The starting design is a nanobody, a single antibody domain of 120 residues that reaches its target mainly through three loops, CDR1, CDR2 and CDR3. The target is PulL from Klebsiella pneumoniae, a component of the machinery that secretes the enzyme pullulanase; the chain shown may be only one of its domains. How the starting design sits on PulL is uncertain, because its modelled placement is not reliable enough to assign contacts. All structures and effects here are computed, not measured, and real binding may differ. Residues are numbered sequentially along each chain, so antibody numbering schemes do not apply.

Target sequence: MINPRLQMQQHLQTLTRQAQHAPLVDRLSALQNILSETPGIRLRALSWDAAGNRLQLDIAAVSSQALEQFTQRAQPRFRVRPGDMITKPDGIEGQLTLEEKDG
Starting design, the first working design: QVQLQESGGGLVQPGGSLRLSCTASESISGIFYMGWYRQISGKERELVARIQPANGATDYSDSVKGRFTITRDNTKNTVYLQMNSLKRGDTAVYYCNAFGLARYSLQDIWGQGTQVTVSS

Here is the predicted structure of the unmutated complex.
Amino acid sequence: MINPRLQMQQHLQTLTRQAQHAPLVDRLSALQNILSETPGIRLRALSWDAAGNRLQLDIAAVSSQALEQFTQRAQPRFRVRPGDMITKPDGIEGQLTLEEKDG
Amino acid sequence: QVQLQESGGGLVQPGGSLRLSCTASESISGIFYMGWYRQISGKERELVARIQPANGATDYSDSVKGRFTITRDNTKNTVYLQMNSLKRGDTAVYYCNAFGLARYSLQDIWGQGTQVTVSS
Repeated sequence: MINPRLQMQQHLQTLTRQAQHAPLVDRLSALQNILSETPGIRLRALSWDAAGNRLQLDIAAVSSQALEQFTQRAQPRFRVRPGDMITKPDGIEGQLTLEEKDG
Repeated sequence: QVQLQESGGGLVQPGGSLRLSCTASESISGIFYMGWYRQISGKERELVARIQPANGATDYSDSVKGRFTITRDNTKNTVYLQMNSLKRGDTAVYYCNAFGLARYSLQDIWGQGTQVTVSS
């Protein structure tokens, strides 16, 4: 059984060591700006795939419109890859991967 | 490095209320999550409530929904936990936690803990 808090702590130790690299800091700052503009989005978990230069997000959106707004706000900076999404009475939950764009 | 200063807590009768506060030494607008975990004696630390300072989104454990409210004041770098309708089962040490980007470093910071005791 994976403990989400423990998994986050293990990723934090790795990301802290890597956070001295400007590209990761820029990506995390961009994500935070996107979140500030999308009030209907909860970031449930965050992980970093260093080999693929990807942010993996577990999010909950209050509506499909909120999810679309998040995606649209992220697209100028990232290529957004949706994963599995589950529709619930109180919103949509699922996974998104934010990849760097090539020029 | 971000530091957290906790306040509040204490002894209260069942049905009573308490308000906890947690102030960060730097701006919380760059923090992904800020909130509280608690450790009930003999159990593992568990989430109580957390908020995303950037957009105000909140998460609550099922055991406190409807009774506890987490809020933020980004101008004071502070989050508050209003705890109403307290029960004996809420007796625990409450730890403020902040997770996010600060000073170009991803941090997971914990407070020293605040005792809340619900007893008649």

What happens when Phe32 in the binder's CDR1 becomes histidine, F32H?

Prediction: The replacement is predicted to diminish binding, so Phe32 stays. Neither version has a dependable placement, so no contact explains the drop. Histidine is more polar than phenylalanine, which may suit a greasy surface less well.

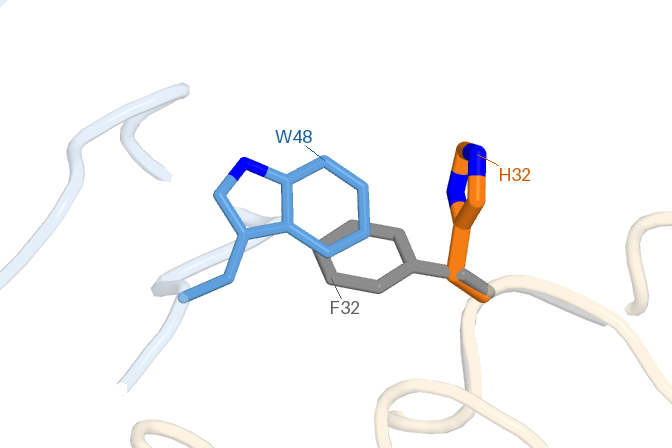
Close-up of F32H, with the old side chain gray, the new one orange and the target's Trp48 blue. In every panel, a dashed line is a polar contact in that particular model; the text follows the consensus of the predictions, so the two can differ.

How does the working design respond to G30N/Y33S, two replacements in CDR1?

Prediction: This mutant is predicted to bind less well than the working design, which is kept. Serine removes the ring of Tyr33 while asparagine adds a polar side chain at 30. The placement is too uncertain to show what either residue touches, and the two effects cannot be separated.

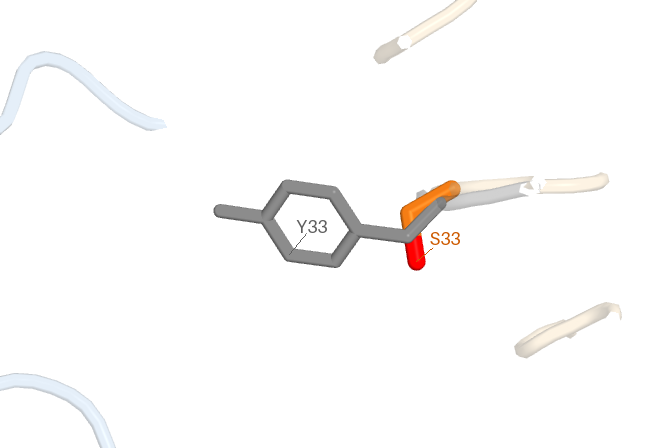
Close-up of Y33S, with no target residue close enough to be drawn.

What if F32Y in CDR1 is combined with S105T in CDR3?

Prediction: The pair is predicted to destabilize the complex, and neither replacement is kept. Tyrosine preserves the ring at 32 but adds a hydroxyl; threonine is slightly bulkier than serine. Without a trustworthy interface, the loss cannot be assigned to either.

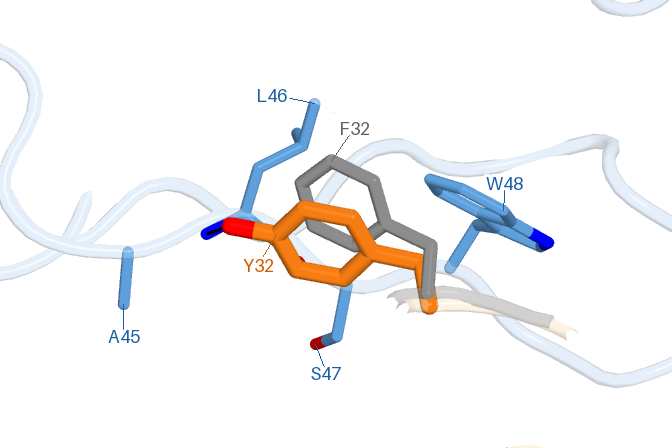
Close-up of F32Y, with the target's Ala45, Leu46, Ser47 and Trp48 drawn.

Does trimming Leu101 in CDR3 to valine, L101V, help or hurt?

Prediction: It is predicted to diminish binding, and leucine remains. This replacement is tested alone, so the loss belongs to position 101. Valine is shorter and may fill less space, though the unsettled models show no contact to confirm it.

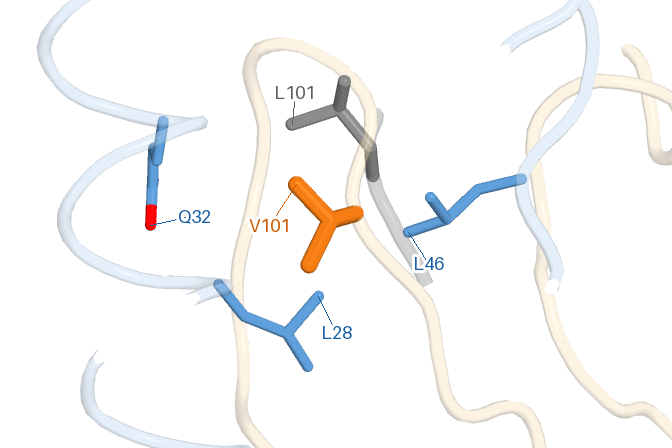
Close-up of L101V, with the target's Leu28, Gln32 and Leu46 drawn.

Can CDR2 take two more hydrophobic side chains, Q52I/N55M?

Prediction: Binding is predicted to weaken, so Gln52 and Asn55 both stay. The mutant gives up two polar amides at once. That may cost hydrogen bonds, but the models are too unsure to show any, and the pair leaves the responsible position open.

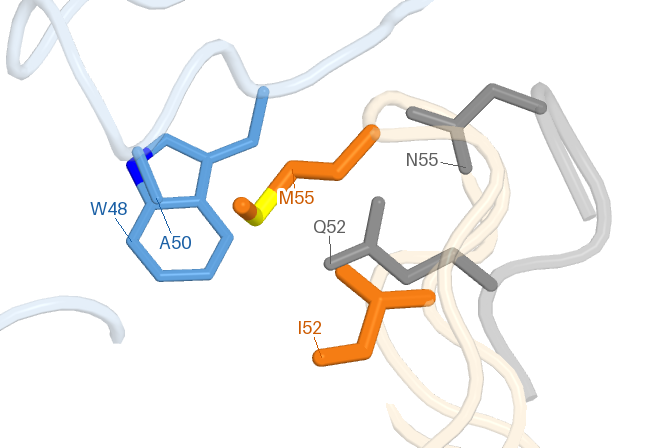
Close-up of Q52I/N55M, with the target's Trp48 and Ala50 drawn.

What does D59Y do, exchanging an acidic CDR2 residue for an aromatic one?

Prediction: The replacement is predicted to destabilize the complex, and Asp59 is retained. Tyrosine brings bulk but removes a negative charge, a plausible reason for the loss. Which target residues position 59 meets cannot yet be said with confidence.

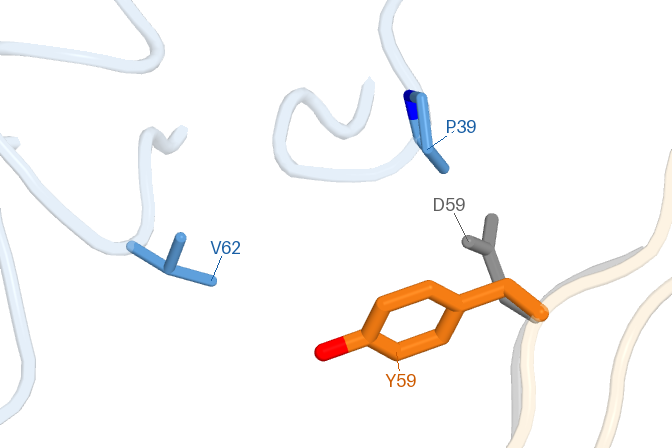
Close-up of D59Y, with the target's Pro39 and Val62 drawn.

And N55M by itself, with Gln52 left alone?

Prediction: N55M alone is predicted to diminish binding, so the working design does not change. Methionine is therefore unfavorable at 55 even without a partner. Losing the polar amide may matter, although no reliable contact is available to test that idea.

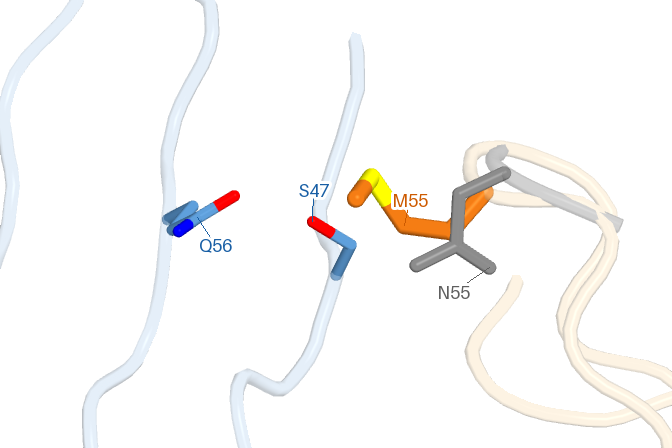
Close-up of N55M, with the target's Ser47 and Gln56 drawn.

How do two modest replacements fare together, S29T in CDR1 and Q52N in CDR2?

Prediction: They are predicted to bind worse than the working design and are dropped. Both keep the polar character of the original residues, so polarity alone does not account for the result. The contacts remain unresolved, and so does the share of each replacement.

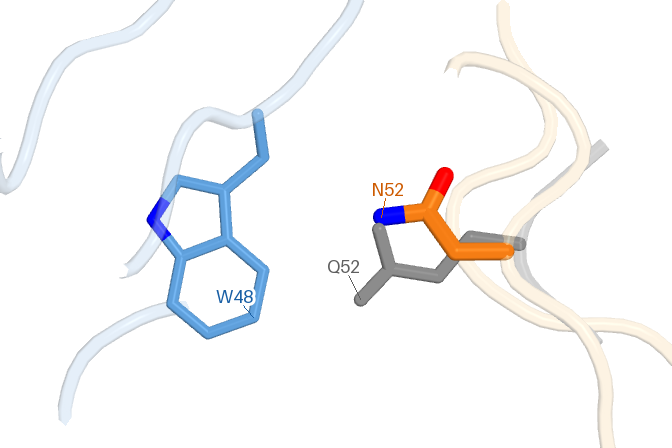
Close-up of Q52N, with the target's Trp48 drawn.

What if CDR2 gains a large ring while CDR3 loses one, as in Q52W/F99I?

Prediction: The mutant is predicted to destabilize the complex, leaving Gln52 and Phe99 in place. Tryptophan may be too bulky, or isoleucine a poor stand-in for an aromatic ring; with both changed and no firm placement, the models cannot decide.

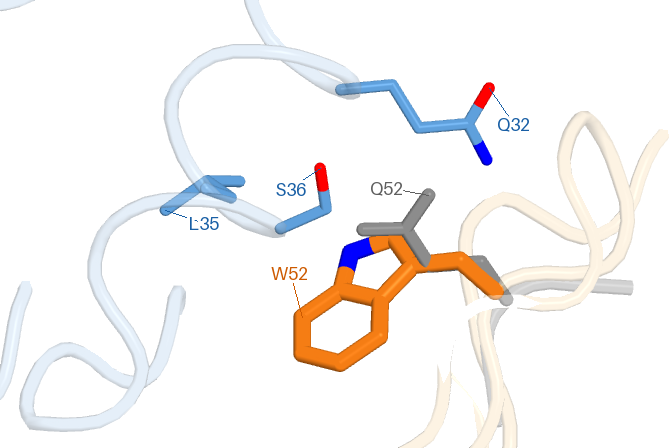
Close-up of Q52W, with the target's Gln32, Leu35 and Ser36 drawn.

What follows when Tyr33 in CDR1 loses only its hydroxyl, Y33F?

Prediction: Y33F is predicted to boost binding strongly, and Phe33 enters the working design. The old contacts were unresolved; now the binder has a credible placement, with Phe33 against the target's Leu43. A ring without a polar hydroxyl probably suits this hydrophobic neighbor better.

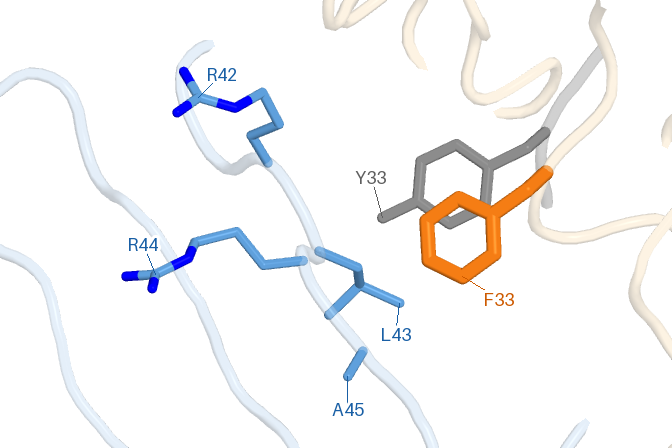
Close-up of Y33F, with the target's Arg42, Leu43, Arg44 and Ala45 drawn.

Are two basic residues useful, S29R in CDR1 and Y104K in CDR3?

Prediction: Together they are predicted to stabilize the complex, and both are carried forward. Ser29 gives up a backbone hydrogen bond to the target's Gln32, and Arg29 makes only slight contact with Val25. Position 104 moves from a light touch on Val25 to equally light ones on Gln18, His21 and Leu24. Elsewhere, the binder's Phe33 gains Ala45 and Phe99 gains Leu46. These added hydrophobic contacts may contribute, but the credit stays shared.

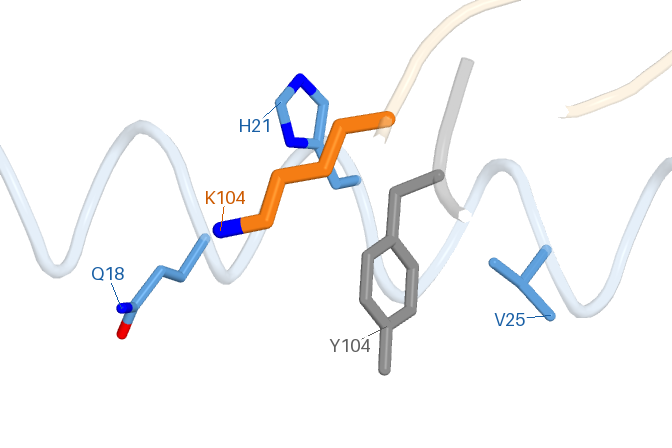
Close-up of Y104K, with the target's Gln18, His21 and Val25 drawn.

What becomes of the working design with N55I in CDR2 and F99M in CDR3?

Prediction: The mutant is predicted to diminish binding severely, so both original residues stay. Before, the side chain of Asn55 hydrogen-bonds to the backbone of the target's Ile41, and Phe99 lies against Leu46. Afterward the placement is no longer dependable. Isoleucine cannot make that side-chain hydrogen bond, a likely part of the loss, but F99M may contribute too.

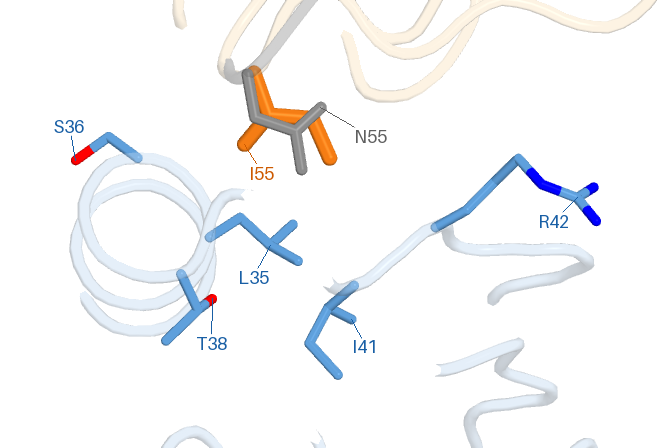
Close-up of N55I, with the target's Leu35, Ser36, Thr38, Ile41 and Arg42 drawn.

How does adding side-chain bulk in CDR1 and CDR2 work out, with G30L/Q52Y?

Prediction: The pair is predicted to boost binding, and both replacements join the working design. Gly30 only grazes the target's Gln32, whereas Leu30 nestles against Leu28, Ser29 and Gln32. Gln52 contacts Arg42 and Leu43 and hydrogen-bonds to the backbone of Leu43; Tyr52 lacks that bond but reaches Arg42, Leu43 and Arg44. Phe33 loses its contacts with Leu43 and Ala45. The larger side chains may outweigh these losses, but neither is tested alone.

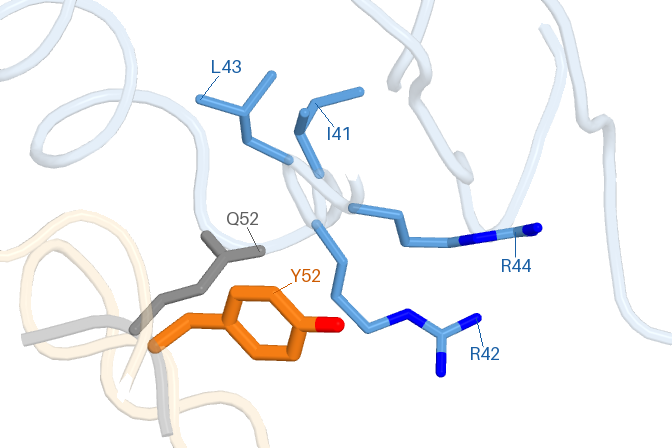
Close-up of Q52Y, with the target's Ile41, Arg42, Leu43 and Arg44 drawn.

Does it matter if Lys104 in CDR3 returns to tyrosine, K104Y?

Prediction: Hardly: binding is predicted to stay about level, and the working design keeps lysine. Lys104 has only a marginal contact with the target's Val25, while Tyr104 rests on His21. The new contact brings no clear gain, perhaps because this position lies at the fringe.

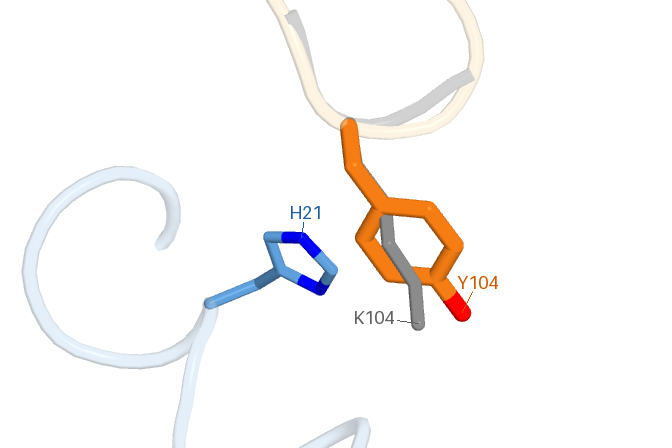
Close-up of K104Y, with the target's His21 drawn.

What is the effect of two small trims, Y52F in CDR2 and L101V in CDR3?

Prediction: The mutant is predicted to destabilize the complex greatly, and neither replacement is kept. Phe52 still meets the target's Arg42 and Leu43 but loses Arg44. Val101 keeps both Val25 and Leu28, the contacts Leu101 had, and Asn55 loses Pro39. These modest changes do not fully explain so large a drop, nor show which replacement causes it.

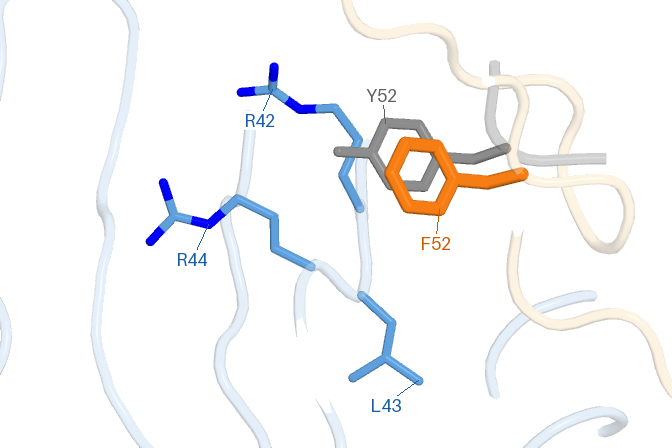
Close-up of Y52F, with the target's Arg42, Leu43 and Arg44 drawn.

What if Leu30 is reshaped and Leu101 becomes acidic, L30I/L101E?

Prediction: Binding is predicted to diminish, so both leucines remain. The binder settles differently: Ile30 now sits against the target's Glu68 instead of Leu28, Ser29 and Gln32, while Glu101 swaps Val25 and Leu28 for a hydrogen bond to Ser64. A charged side chain is probably a poor match for the hydrophobic pair it leaves, though L30I may share the blame.

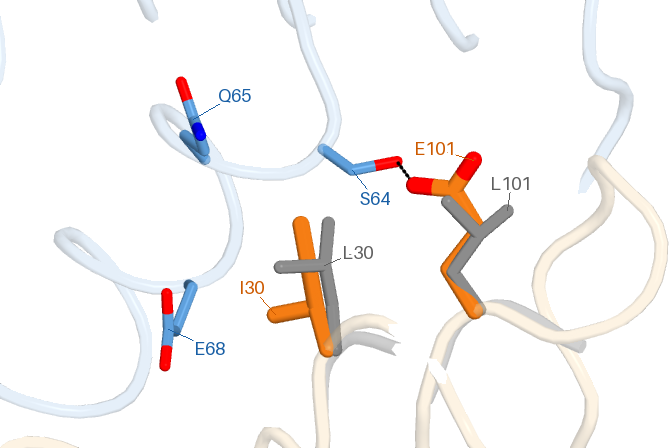
Close-up of L30I/L101E, with the target's Ser64, Gln65 and Glu68 drawn.

Can an acidic residue replace the ring at position 52, Y52E?

Prediction: The complex is predicted to be about as stable as before, and Tyr52 stays. Glu52 gives up Arg42 and Arg44 but keeps Leu43, adding a side-chain hydrogen bond to its backbone. Phe33 regains Leu43 and Ala45, and Leu101 gains Leu24. Against that, Leu30 and Ala54 lose Gln32, and Asn55 loses its hydrogen bond to the backbone of Thr38. Gains and losses seem to balance.

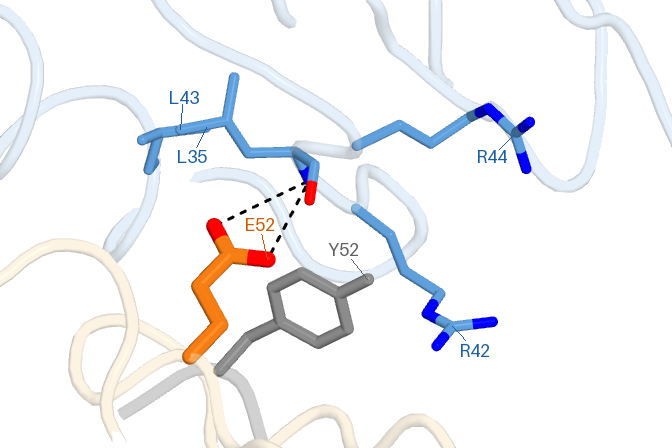
Close-up of Y52E, with the target's Leu35, Arg42, Leu43 and Arg44 drawn.

How much does the side chain of Leu101 contribute, judged by L101A?

Prediction: Cutting it back is predicted to diminish binding drastically, so leucine is retained. Leu101 lies against the target's Val25 and Leu28; Ala101 holds no steady contact. The binder shifts, and Leu30 loses Gln32 while Asn55 loses Pro39. Alanine is probably too small to fill the space.

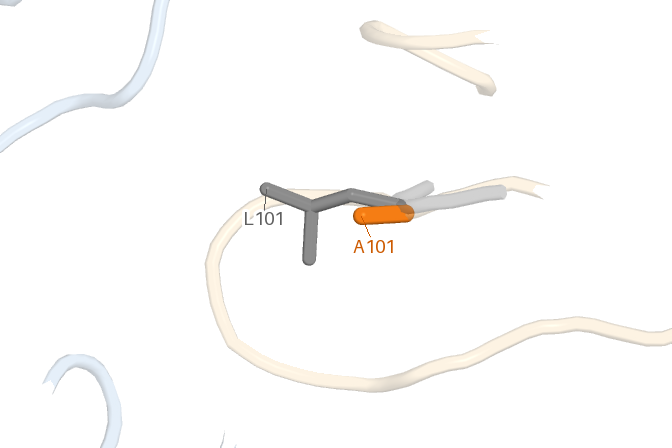
Close-up of L101A, with no target residue close enough to be drawn.

The best design overall is therefore the starting nanobody carrying S29R/G30L/Y33F/Q52Y/Y104K, predicted to bind far better than the start.

Final design: QVQLQESGGGLVQPGGSLRLSCTASESIRLIFFMGWYRQISGKERELVARIYPANGATDYSDSVKGRFTITRDNTKNTVYLQMNSLKRGDTAVYYCNAFGLARKSLQDIWGQGTQVTVSS

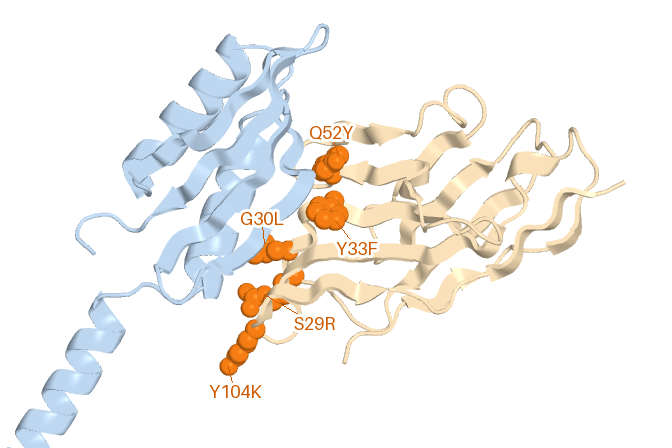
The whole final complex, with the target pale blue, the binder pale orange and the side chains that differ from the start shown as orange spheres.

What does this target want from a binder? The predictions favor a hydrophobic center that covers the helix residues Val25, Leu28, Leu31 and Leu35 and the strand residues Leu43 and Leu46. Phe32 is the broadest contact there, and neither histidine nor, in a pair, tyrosine improves on it. Leu101 has the clearest case: valine and alanine each do worse alone, and glutamate does worse in a pair. Phe99 also covers Leu46, but its replacements are always paired, so its own weight is unsettled. At 33, phenylalanine is favored over tyrosine.

Around that center, polar partners appear to matter. Asn55 hydrogen-bonds through its side chain to the backbones of Thr38 and Ile41, and methionine there is unfavorable even alone. Asp59 forms a salt bridge with the target's Arg42, so an acidic residue is the safer choice, and D59Y does worse. Arg50 reaches the backbone of Arg44 but is never varied.

Other positions call for more caution. Leucine at 30 and arginine at 29 are favored only within pairs. Position 52 accepts tyrosine or glutamate about equally in the final setting, and 104 accepts lysine or tyrosine. The predictions advise against shortening or charging Leu101, removing the amide of Asn55 or giving up the negative charge of Asp59.